Dihydroneopterin aldolase, here from an unclassified member of the Sorangiineae, is an enzyme of folate biosynthesis, and it was the target for an antibody Fv made of one heavy and one light variable domain. The target chain shown may be a single domain of the full protein.

Target sequence: MDERTTLADARQRLRHVFIRDLMVPCFIGVPAPEREQAQRLRINLDLAVREEPGPLADELHSVVDYEKIVKKTRACVRNAHVKLLETLAEQIMAICLEDARVHLARVRLEKLDVFPDSTAGIEIERHGAALGTPDLQRRAEPG

Starting antibody, heavy and light chains: VH: DVQLQESGPGLVKPSQSLSLTCTVTGYSFSKVLAWNWIRQFPGNELEWMGYISIDGITYYNPSLKSRISITRDTSKNQFFLQLNPVTTEDTATYYCARSLLAFFYFDYWGQGTLVTVSA VL: DIKMTQSPSLMSASPGEKVTMTCSASSSIEEIYWYQQKPRSSPKPWIYLTDDLDSGVPARFSGSGSGTSYSLTISSMEAEDAATYYCQQGERFPVTFGAGTKLEIK

Here is the predicted structure of the unmutated complex.
């Protein structure tokens, strides 16, 4: 029943863009300077992207640039100076939601090397801001 | 329209405390952001001093050790630098700057405030 | 600490000339960042993740490199490009900057 929220949806004009099984070495929960004990992090990203009216132009700027999202996500994990997987997931979510055309994003992070016979992880889902992002500024409205 | 603005005294005596405030407008603090202090010496060398997150997590340049403290007041959208004690070698232009916790790429900078440490 | 070394410290270029400046890291890193600073102004974000131009940066700018060796290139110098450019790493604490390359127009 919870899978009724679809990422591709013709009625809402949503396209599904995704990254599957991005594997990155990770030091979350490992204090520096013990970085040689990296564990594998498996990342799955799912984006519901608004379709523009009219025909799709065959140009990179007309679609969400998933290669840039992957590059930023790798850098995010590599440079992570945070202790919690939940915090890392929110940082990756911010990357996914940078393009205003992203209506909804799902971020799944799985630590593969914590247990020999299981994986542990987190999955979060967030809606993108409305066009113009007005609600983020309402509570602290600038003079 | 995110803006950062430094404020505080421009002149401080050696052995005393330097205190600066960064005021952020046009954006609220969030969990994915780091709020940084960076200074630029008279010879134009840049030094990252440290950061604070909205949750109060700090990380300081080891070169500043116990002399530095960064704090925040989320109700006022402000964060603060204290450096104690100071010497004339702490004379610099002080900037506050925003980054993500994931990327220490500083996408918004304040205008900077010159602090002179002299007798 | 990772030391970032920029070369040259000062250079001049005529309009239309190709400009290349370098940034080396004392240990291997994956990505660097560049800032443009004009007199009496704060540094401006310019290039992130080695080769991605920040918003509003002219297409004549490019970045490249890996490991310990990185560069910023201007394909055709314009007068507005005269500034000091700083490279920076944020992969390992403390965050460190290069000493800058001052670029002047001839």
């Amino acid at each position: 029943m919870d899978e009724r929220t679809t990422l591709a949806d013709a009625r809402q004009r949503l396209r599904h863009v995704f990254i599957r099984d991005l594997m990155v070495p990770c030091f979350i929960g490992v204090p520096a300077p013990e970085r040689e004990q990296a564990q594998r992090l498996r990342i799955n990203l799912d984006l519901a992207v608004r379709e523009e009216p009219g025909p799709l132009a065959d140009e990179l700027h007309s679609v969400v640039d998933y290669e840039k999202i992957v590059k930023k996500t790798r850098a995010c994990v590599r440079n992570a100076h945070v202790k919690l997987l939940e915090t890392l997931a929110e940082q990756i979510m911010a990357i996914c939601l940078e393009d205003a055309r992203v209506h909804l994003a799902r971020v799944r992070l799985e630590k593969l090397d914590v247990f020999p016979d299981s994986t542990a992880g987190i999955e979060i889902e967030r809606h993108g801001a409305a066009l113009g992002t007005p609600d983020l500024q309402r509570r602290a409205e600038p003079g | 329209d995110v803006q950062l603005q430094e404020s505080g005294p421009g002149l401080v005596k050696p052995s005393q405390s330097l205190s600066l405030t960064c005021t952020v407008t046009g954006y609220s603090f969030s969990k994915v952001l780091a709020w940084n202090w960076i200074r630029q010496f008279p010879g134009n060398e840049l030094e990252w001093m440290g950061y604070i997150s909205i949750d109060g997590i700090t990380y300081y340049n080891p070169s500043l050790k116990s002399r530095i403290s960064i704090t925040r007041d989320t109700s006022k959208n402000q964060f603060f630098l204290q450096l104690n004690p100071v010497t004339t070698e702490d004379t610099a232009t002080y900037y506050c700057a925003r980054s993500l916790l994931a990327f220490f790429y500083f996408d918004y900078w304040g205008q900077g405030t010159l602090v002179t440490v002299s007798a | 600490d990772i030391k970032m070394t920029q070369s040259p410290s000062l250079m001049s270029a005529s309009p239309g000339e190709k400009v290349t400046m370098t940034c080396s890291a004392s240990s291997s890193i994956e990505e660097i960042y560049w800032y443009q600073q004009k007199p009496r102004s704060s540094p401006k974000p310019w290039i992130y993740l080695t080769d991605d131009l920040d918003s509003g940066v002219p297409a004549r700018f490019s970045g490249s490199g890996s490991g310990t060796s990185y560069s910023l290139t201007i394909s055709s110098m314009e007068a507005e490009d005269a500034a000091t450019y700083y490279c920076q790493q944020g992969e390992r604490f403390p965050v460190t900057f290069g000493a800058g390359t001052k670029l002047e127009i001839k």

Residues are numbered sequentially along each chain shown, not by an antibody scheme. Every effect described below rests on how a structure prediction model scored the interface, and the structures are computed too; nothing was measured.

The site lay mostly on helices of the target. One part was rich in positive charge, with Lys68, Lys71, Lys72 and Arg78. Another mixed small, greasy and polar residues: Ala75, Cys76, Asn79, Gln91, Ala94 and Ile95, with the acids Glu90 and Glu98 close by. Two loop residues, His81 and Val82, completed it.

The starting antibody divided this surface between its chains. The light chain faced the positive part: its Glu31 formed a salt bridge with target Arg78, its Asp51 with Lys71, and its Asp52 with Lys68 and Lys71. Its Leu49 lay against Lys71 and Lys72, and its Phe93 against His81. The heavy chain brought a mostly hydrophobic third CDR loop. There Leu101 touched Val82, Ala102 sat on Cys76 and Gln91, Phe103 met Ala75, and Phe104 met His81. This antibody was the first baseline.

The first mutant carried heavy S28Y + L101D + A102S and light F93N. The effect of these swaps on binding was predicted to be strongly negative, so the baseline stayed as it was. Heavy Ser28 had made no steady contact, but the other three positions had touched the target: Leu101 at Val82, Ala102 at Cys76 and Gln91, and light Phe93 at His81. In the mutant, the model could not place any of the four new side chains with confidence. Three of the swaps put polar or charged groups where hydrophobic ones had been, which probably suited these contacts poorly, though the four cannot be separated.

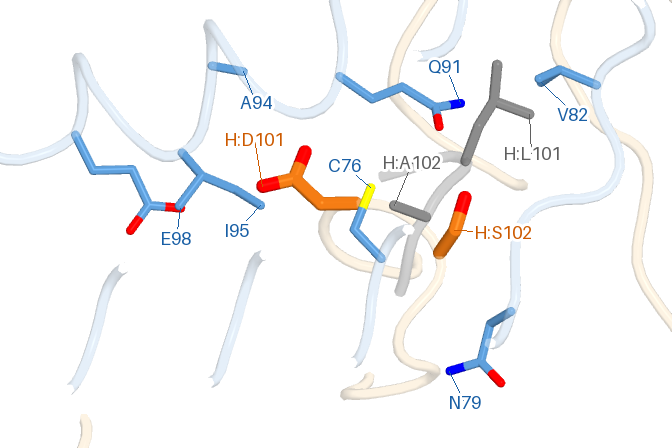
Heavy A102S and L101D near target residues Cys76, Val82, Gln91 and Ile95, with the old side chains in gray, the new ones in orange and the target's residues in blue. Each close-up shows one of several predicted models, with close polar atoms joined by dashes; the description keeps to bonds found in a majority of the models.

The next mutant carried light E91Q. With this swap installed, the antibody was predicted to be an equivalent binder, and the baseline was kept. Light Glu91 had rested against target Asn79. Gln91 did the same, and its backbone also formed a hydrogen bond to His81, while light Glu31 gained one to Asn79. The swap removed a negative charge that had no salt bridge in the model, which may be why losing it cost nothing.

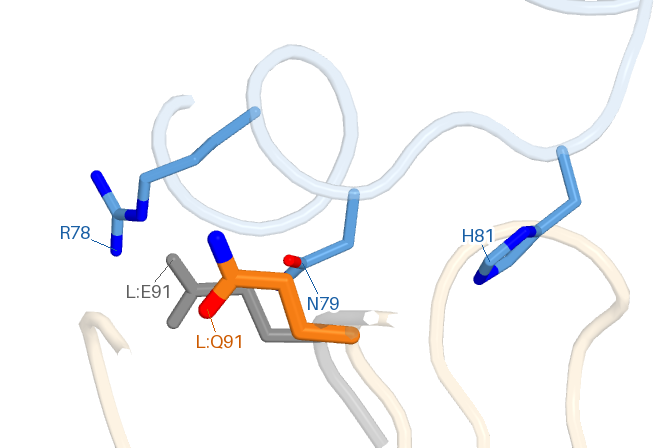
Light E91Q beside target residues Arg78, Asn79 and His81.

Next came heavy L33Y with light E30P + E31D + E91Q. This variant, set against the baseline, was predicted to be a stronger binder of the target, and it became the new baseline. Heavy position 33 had no steady contact before or after. Light Pro30 still lay against Arg78, as Glu30 had, and Asp31 kept the salt bridge to Arg78 with a shorter acid. Light Gln91 gave up its contact with Asn79 but gained a backbone hydrogen bond to His81. The whole antibody also settled slightly differently, and the backbone of heavy Leu101 now bonded to target Gln91. Since E91Q alone had been neutral, the gain probably needed at least one of the other swaps, but which one is not known.

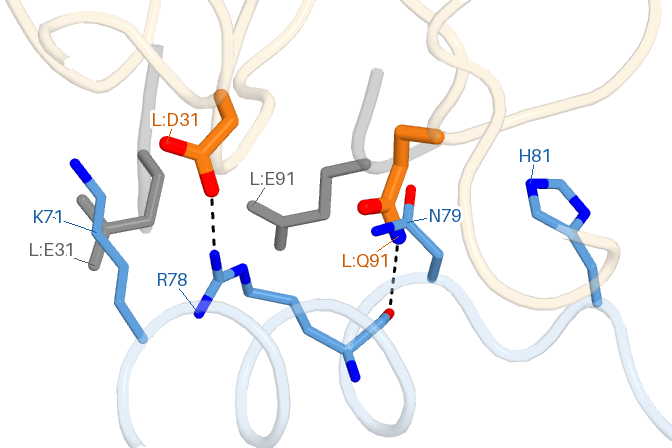
Light E91Q and E31D near target residues Lys71, Arg78, Asn79 and His81.

The following mutant carried light D52S. The antibody bearing it was expected to engage the target more tightly than the baseline did, and the swap was carried forward. Asp52 had made a salt bridge with target Lys71; Ser52 replaced it with a hydrogen bond to the same lysine. The pose moved, and heavy Phe103 lost its contact with Cys76. A salt bridge is usually thought the stronger link, so the result is a useful surprise. One possible reason is that neighboring light Asp51 also carries a negative charge suited to Lys71, leaving a second acid with little to add.

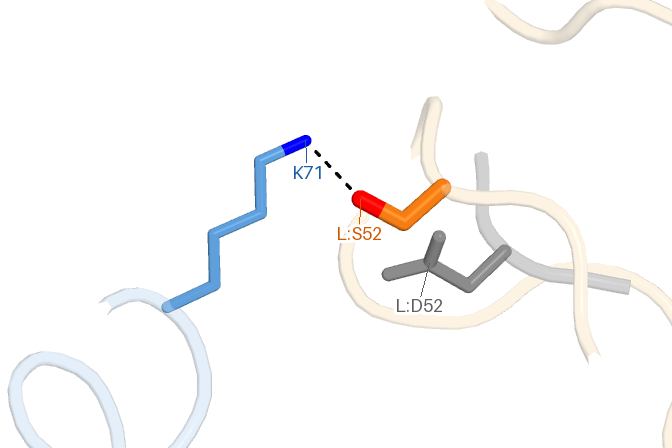
Light D52S facing target Lys71.

Then light L49M was tried. With it, the predicted affinity of the antibody for the target fell by a wide margin, and the baseline was retained. Leu49 had lain across Lys71, Lys72 and Ala75, covering the carbon-rich parts of the lysines as well as the alanine. The model found no reliable position for Met49. Both side chains are hydrophobic and similar in size, so the contacts do not explain why the loss was so large.

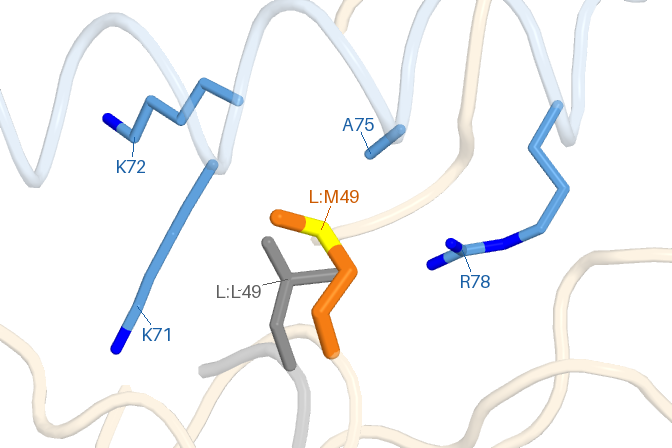
Light L49M near target residues Lys71, Lys72, Ala75 and Arg78.

Heavy L101F came next. Once it was in the sequence, affinity was computed to be far lower, and the swap was dropped. In the baseline, Leu101 had held target Gln91 through a backbone hydrogen bond. Phe101 instead lay against Val82, and the bond to Gln91 was gone as the pose shifted. The larger aromatic ring found a hydrophobic partner, but probably could not be accommodated without disturbing the loop.

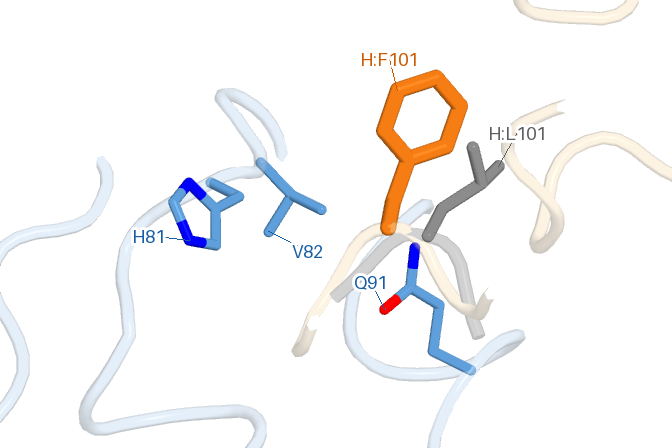
Heavy L101F near target residues His81, Val82 and Gln91.

The next mutant combined heavy L101I + A102L + F103L with light P30Y. The effect of the set on binding was predicted to be neutral, and the baseline stood. Heavy Ile101 kept the backbone bond to target Gln91. Leu102 kept the contacts of Ala102 with Cys76 and Gln91, along with backbone bonds to Asn79 and Gln91, and reached Ala80 as well. Leu103 held Lys72 but lost Ala75, and light Tyr30 still touched Arg78. Around His81, however, heavy Phe104, light Phe93 and the backbone of light Gly90 all lost their contacts. Gains and losses may have canceled, but the set does not show which swap did what.

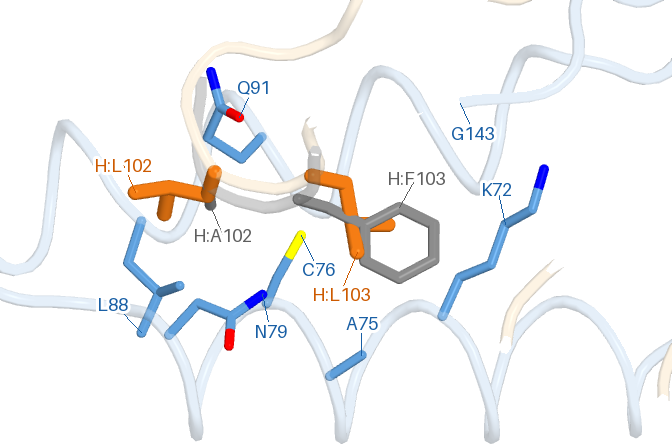
Heavy A102L and F103L near target residues Lys72, Ala75, Cys76, Asn79 and Gln91.

Heavy G26D + L100I + F103Y was then joined with light F93L. With these swaps installed, the antibody was predicted to be a far inferior binder, and the baseline was unchanged. Heavy position 26 made no steady contact in either form. Leu100 had sat firmly on target Ile95, whereas Ile100 only grazed Ile95 and Gln91. Tyr103 gave up Lys72 but touched Ala75, Cys76 and Asn79, and light Leu93 stayed on His81. The backbone bond from heavy Leu101 to Gln91 disappeared. The weakened contact at Ile95 and the lost bond are plausible causes, but four swaps were made at once.

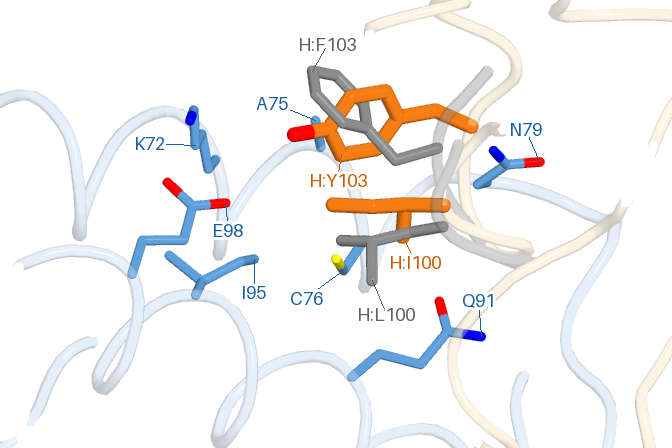
Heavy F103Y and L100I near target residues Lys72, Ala75, Cys76, Asn79 and Ile95.

Another set followed: heavy I54A + L101I + A102L with light P30G. This variant, set against the baseline, was predicted to be an equivalent binder of the target, and it was not adopted. Heavy position 54 had no steady contact before or after. Ile101 again kept its backbone bond to target Gln91. Leu102 spread over more of the surface, adding Ala80, His81, Val82 and Leu88 to Cys76 and Gln91. Against that, light Gly30 had little left to offer Arg78, and light Gly90 lost its backbone bond to His81. The extra hydrophobic contact may have been offset by these losses.

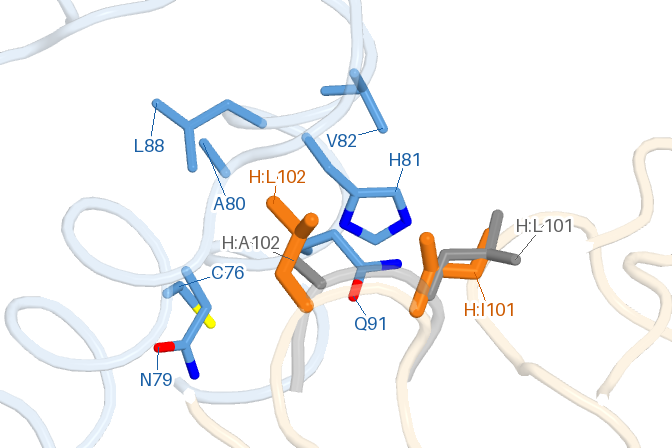
Heavy A102L and L101I near target residues Cys76, Ala80, His81, Val82, Leu88 and Gln91.

Heavy F104Y was the next swap. The antibody bearing it was predicted to engage the target far less tightly than the baseline did, so Phe104 stayed. Tyr104 still lay against target His81, just as Phe104 had, and heavy Phe103 even picked up Cys76. The contacts therefore do not account for the drop. The two side chains differ only by a hydroxyl, and that polar group may be unwelcome here.

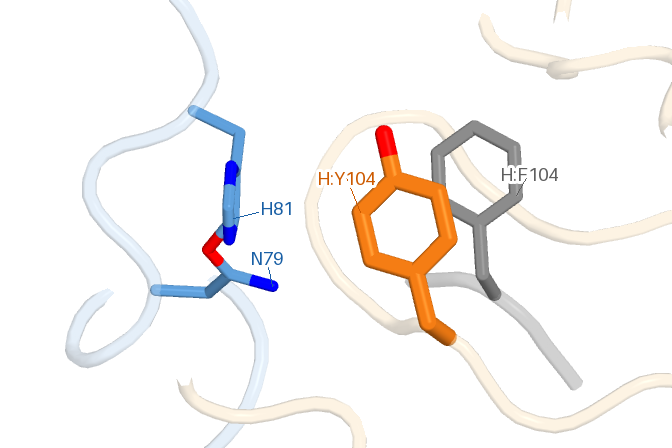
Heavy F104Y near target residues Asn79 and His81.

Light F93S was then tested. With it, the predicted affinity of the antibody for the target dropped sharply, and the baseline was kept. Phe93 had covered target His81; Ser93 had no steady contact at all. Backbone bonds from heavy Val32 and Leu101 to Gln91, and from light Gly90 to His81, were lost too, while heavy Phe103 gained Cys76. Serine is probably too small and too polar to replace an aromatic ring against the histidine.

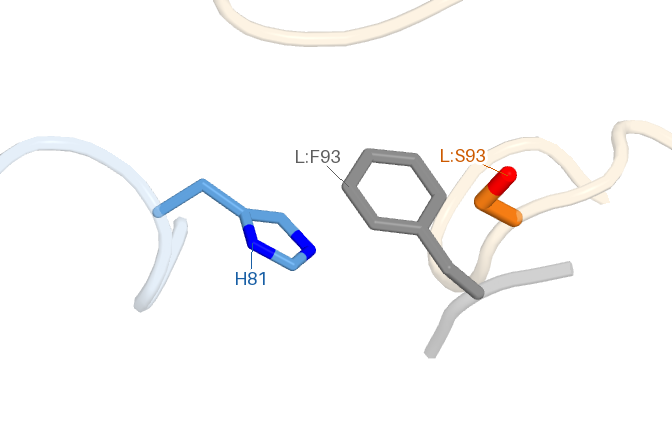
Light F93S facing target His81.

The mutant after that carried heavy F103Q. Once this swap was in the sequence, affinity was predicted to be far lower, and it was rejected. Phe103 had rested on target Lys72 and Ala75. The model gave Gln103 no dependable placement. A polar amide is probably a poor match for a spot where the side chain's job was hydrophobic contact.

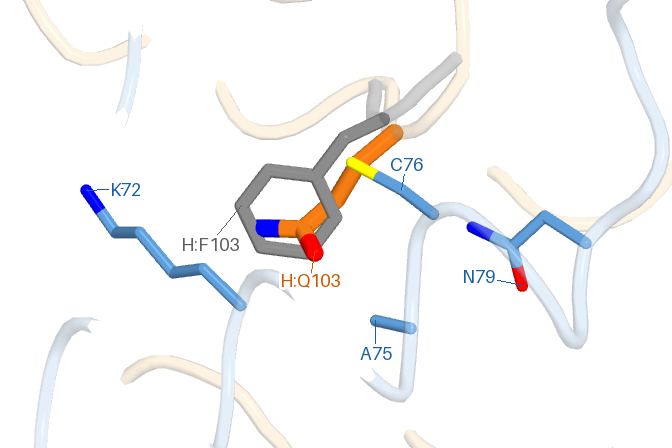
Heavy F103Q, laid onto the earlier design's pose, near target residues Lys72, Ala75, Cys76 and Asn79.

Heavy F103L was tried at the same position. The effect of this swap on binding was predicted to be positive, and it became part of the baseline. Leu103 touched the same two target residues as Phe103 had, Lys72 and Ala75. The list of contacts thus does not explain the gain, though a smaller hydrophobic side chain may simply fit better beside Ala75. The swap had also been in an earlier neutral set, where its companions may have masked its benefit.

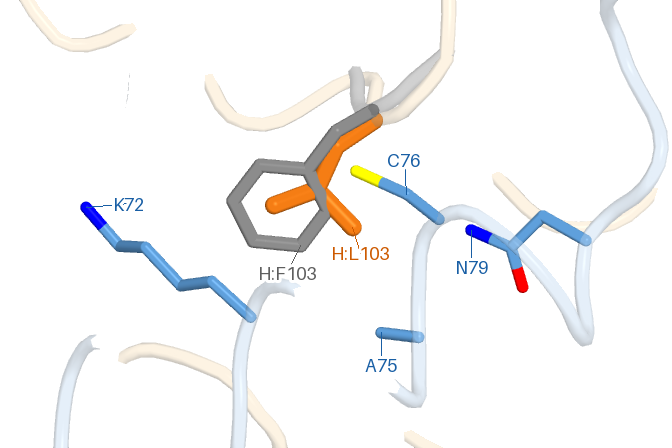
Heavy F103L near target residues Lys72, Ala75, Cys76 and Asn79.

Heavy L100I was then made on its own. With it installed, the antibody was predicted to be a far inferior binder, and Leu100 was retained. Leu100 had sat on target Ile95; Ile100 only brushed Ile95 and Glu98. The pose shifted, and the backbone bonds to Gln91 from heavy Val32, Leu101 and Ala102 all went. Leucine and isoleucine are equally greasy and equal in size, so the difference probably lies in shape.

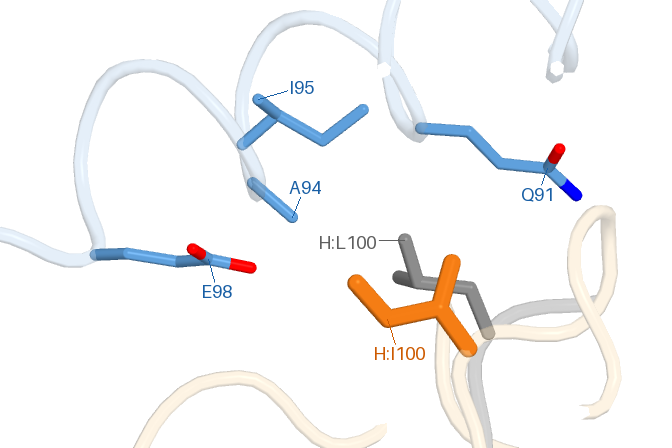
Heavy L100I near target residues Gln91, Ala94, Ile95 and Glu98.

The best design was therefore the baseline with heavy F103L. It differed from the starting antibody by heavy L33Y + F103L and light E30P + E31D + D52S + E91Q. It was predicted to bind far better than the start, with moderate confidence in the modelled interface.

Final design, heavy and light chains: VH: DVQLQESGPGLVKPSQSLSLTCTVTGYSFSKVYAWNWIRQFPGNELEWMGYISIDGITYYNPSLKSRISITRDTSKNQFFLQLNPVTTEDTATYYCARSLLALFYFDYWGQGTLVTVSA VL: DIKMTQSPSLMSASPGEKVTMTCSASSSIPDIYWYQQKPRSSPKPWIYLTDSLDSGVPARFSGSGSGTSYSLTISSMEAEDAATYYCQQGQRFPVTFGAGTKLEIK

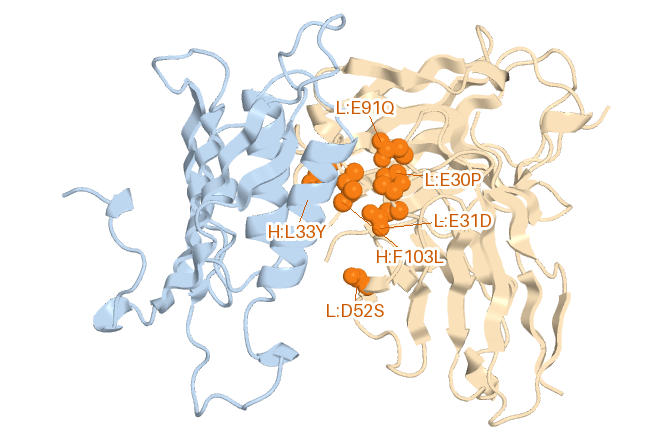
The whole final complex, with the target in pale blue, the binder in pale orange and the side chains that differ from the start as orange spheres.

What did this target want from a binder? The predictions favored a hydrophobic heavy-chain loop whose residues were each closely matched to their place. Position 100 needed leucine against Ile95, and isoleucine was costly even alone. Position 101 needed to keep its backbone bond to Gln91: leucine did, isoleucine did within neutral sets, and phenylalanine did not. Position 102 worked with small alanine, and leucine was tolerated in mixed sets without showing a benefit. Position 103 favored leucine over phenylalanine and disfavored glutamine; tyrosine was seen only in a losing set. Position 104 favored phenylalanine on His81, without tyrosine's hydroxyl.

On the light chain, the predictions favored leucine at 49 over Lys71, Lys72 and Ala75, and phenylalanine at 93 on His81, where serine failed. Acids belonged where they had a partner: Asp51 for Lys71, and Asp31 for Arg78. More negative charge was not automatically better, since serine outdid aspartate at 52 and glutamine equaled glutamate at 91. Position 30 remained unsettled, because proline, tyrosine and glycine were tried only alongside other swaps. The main things to avoid were polar side chains in the hydrophobic contacts and the assumption that a similar side chain will do: L49M, L100I and F104Y were all small changes with large predicted costs.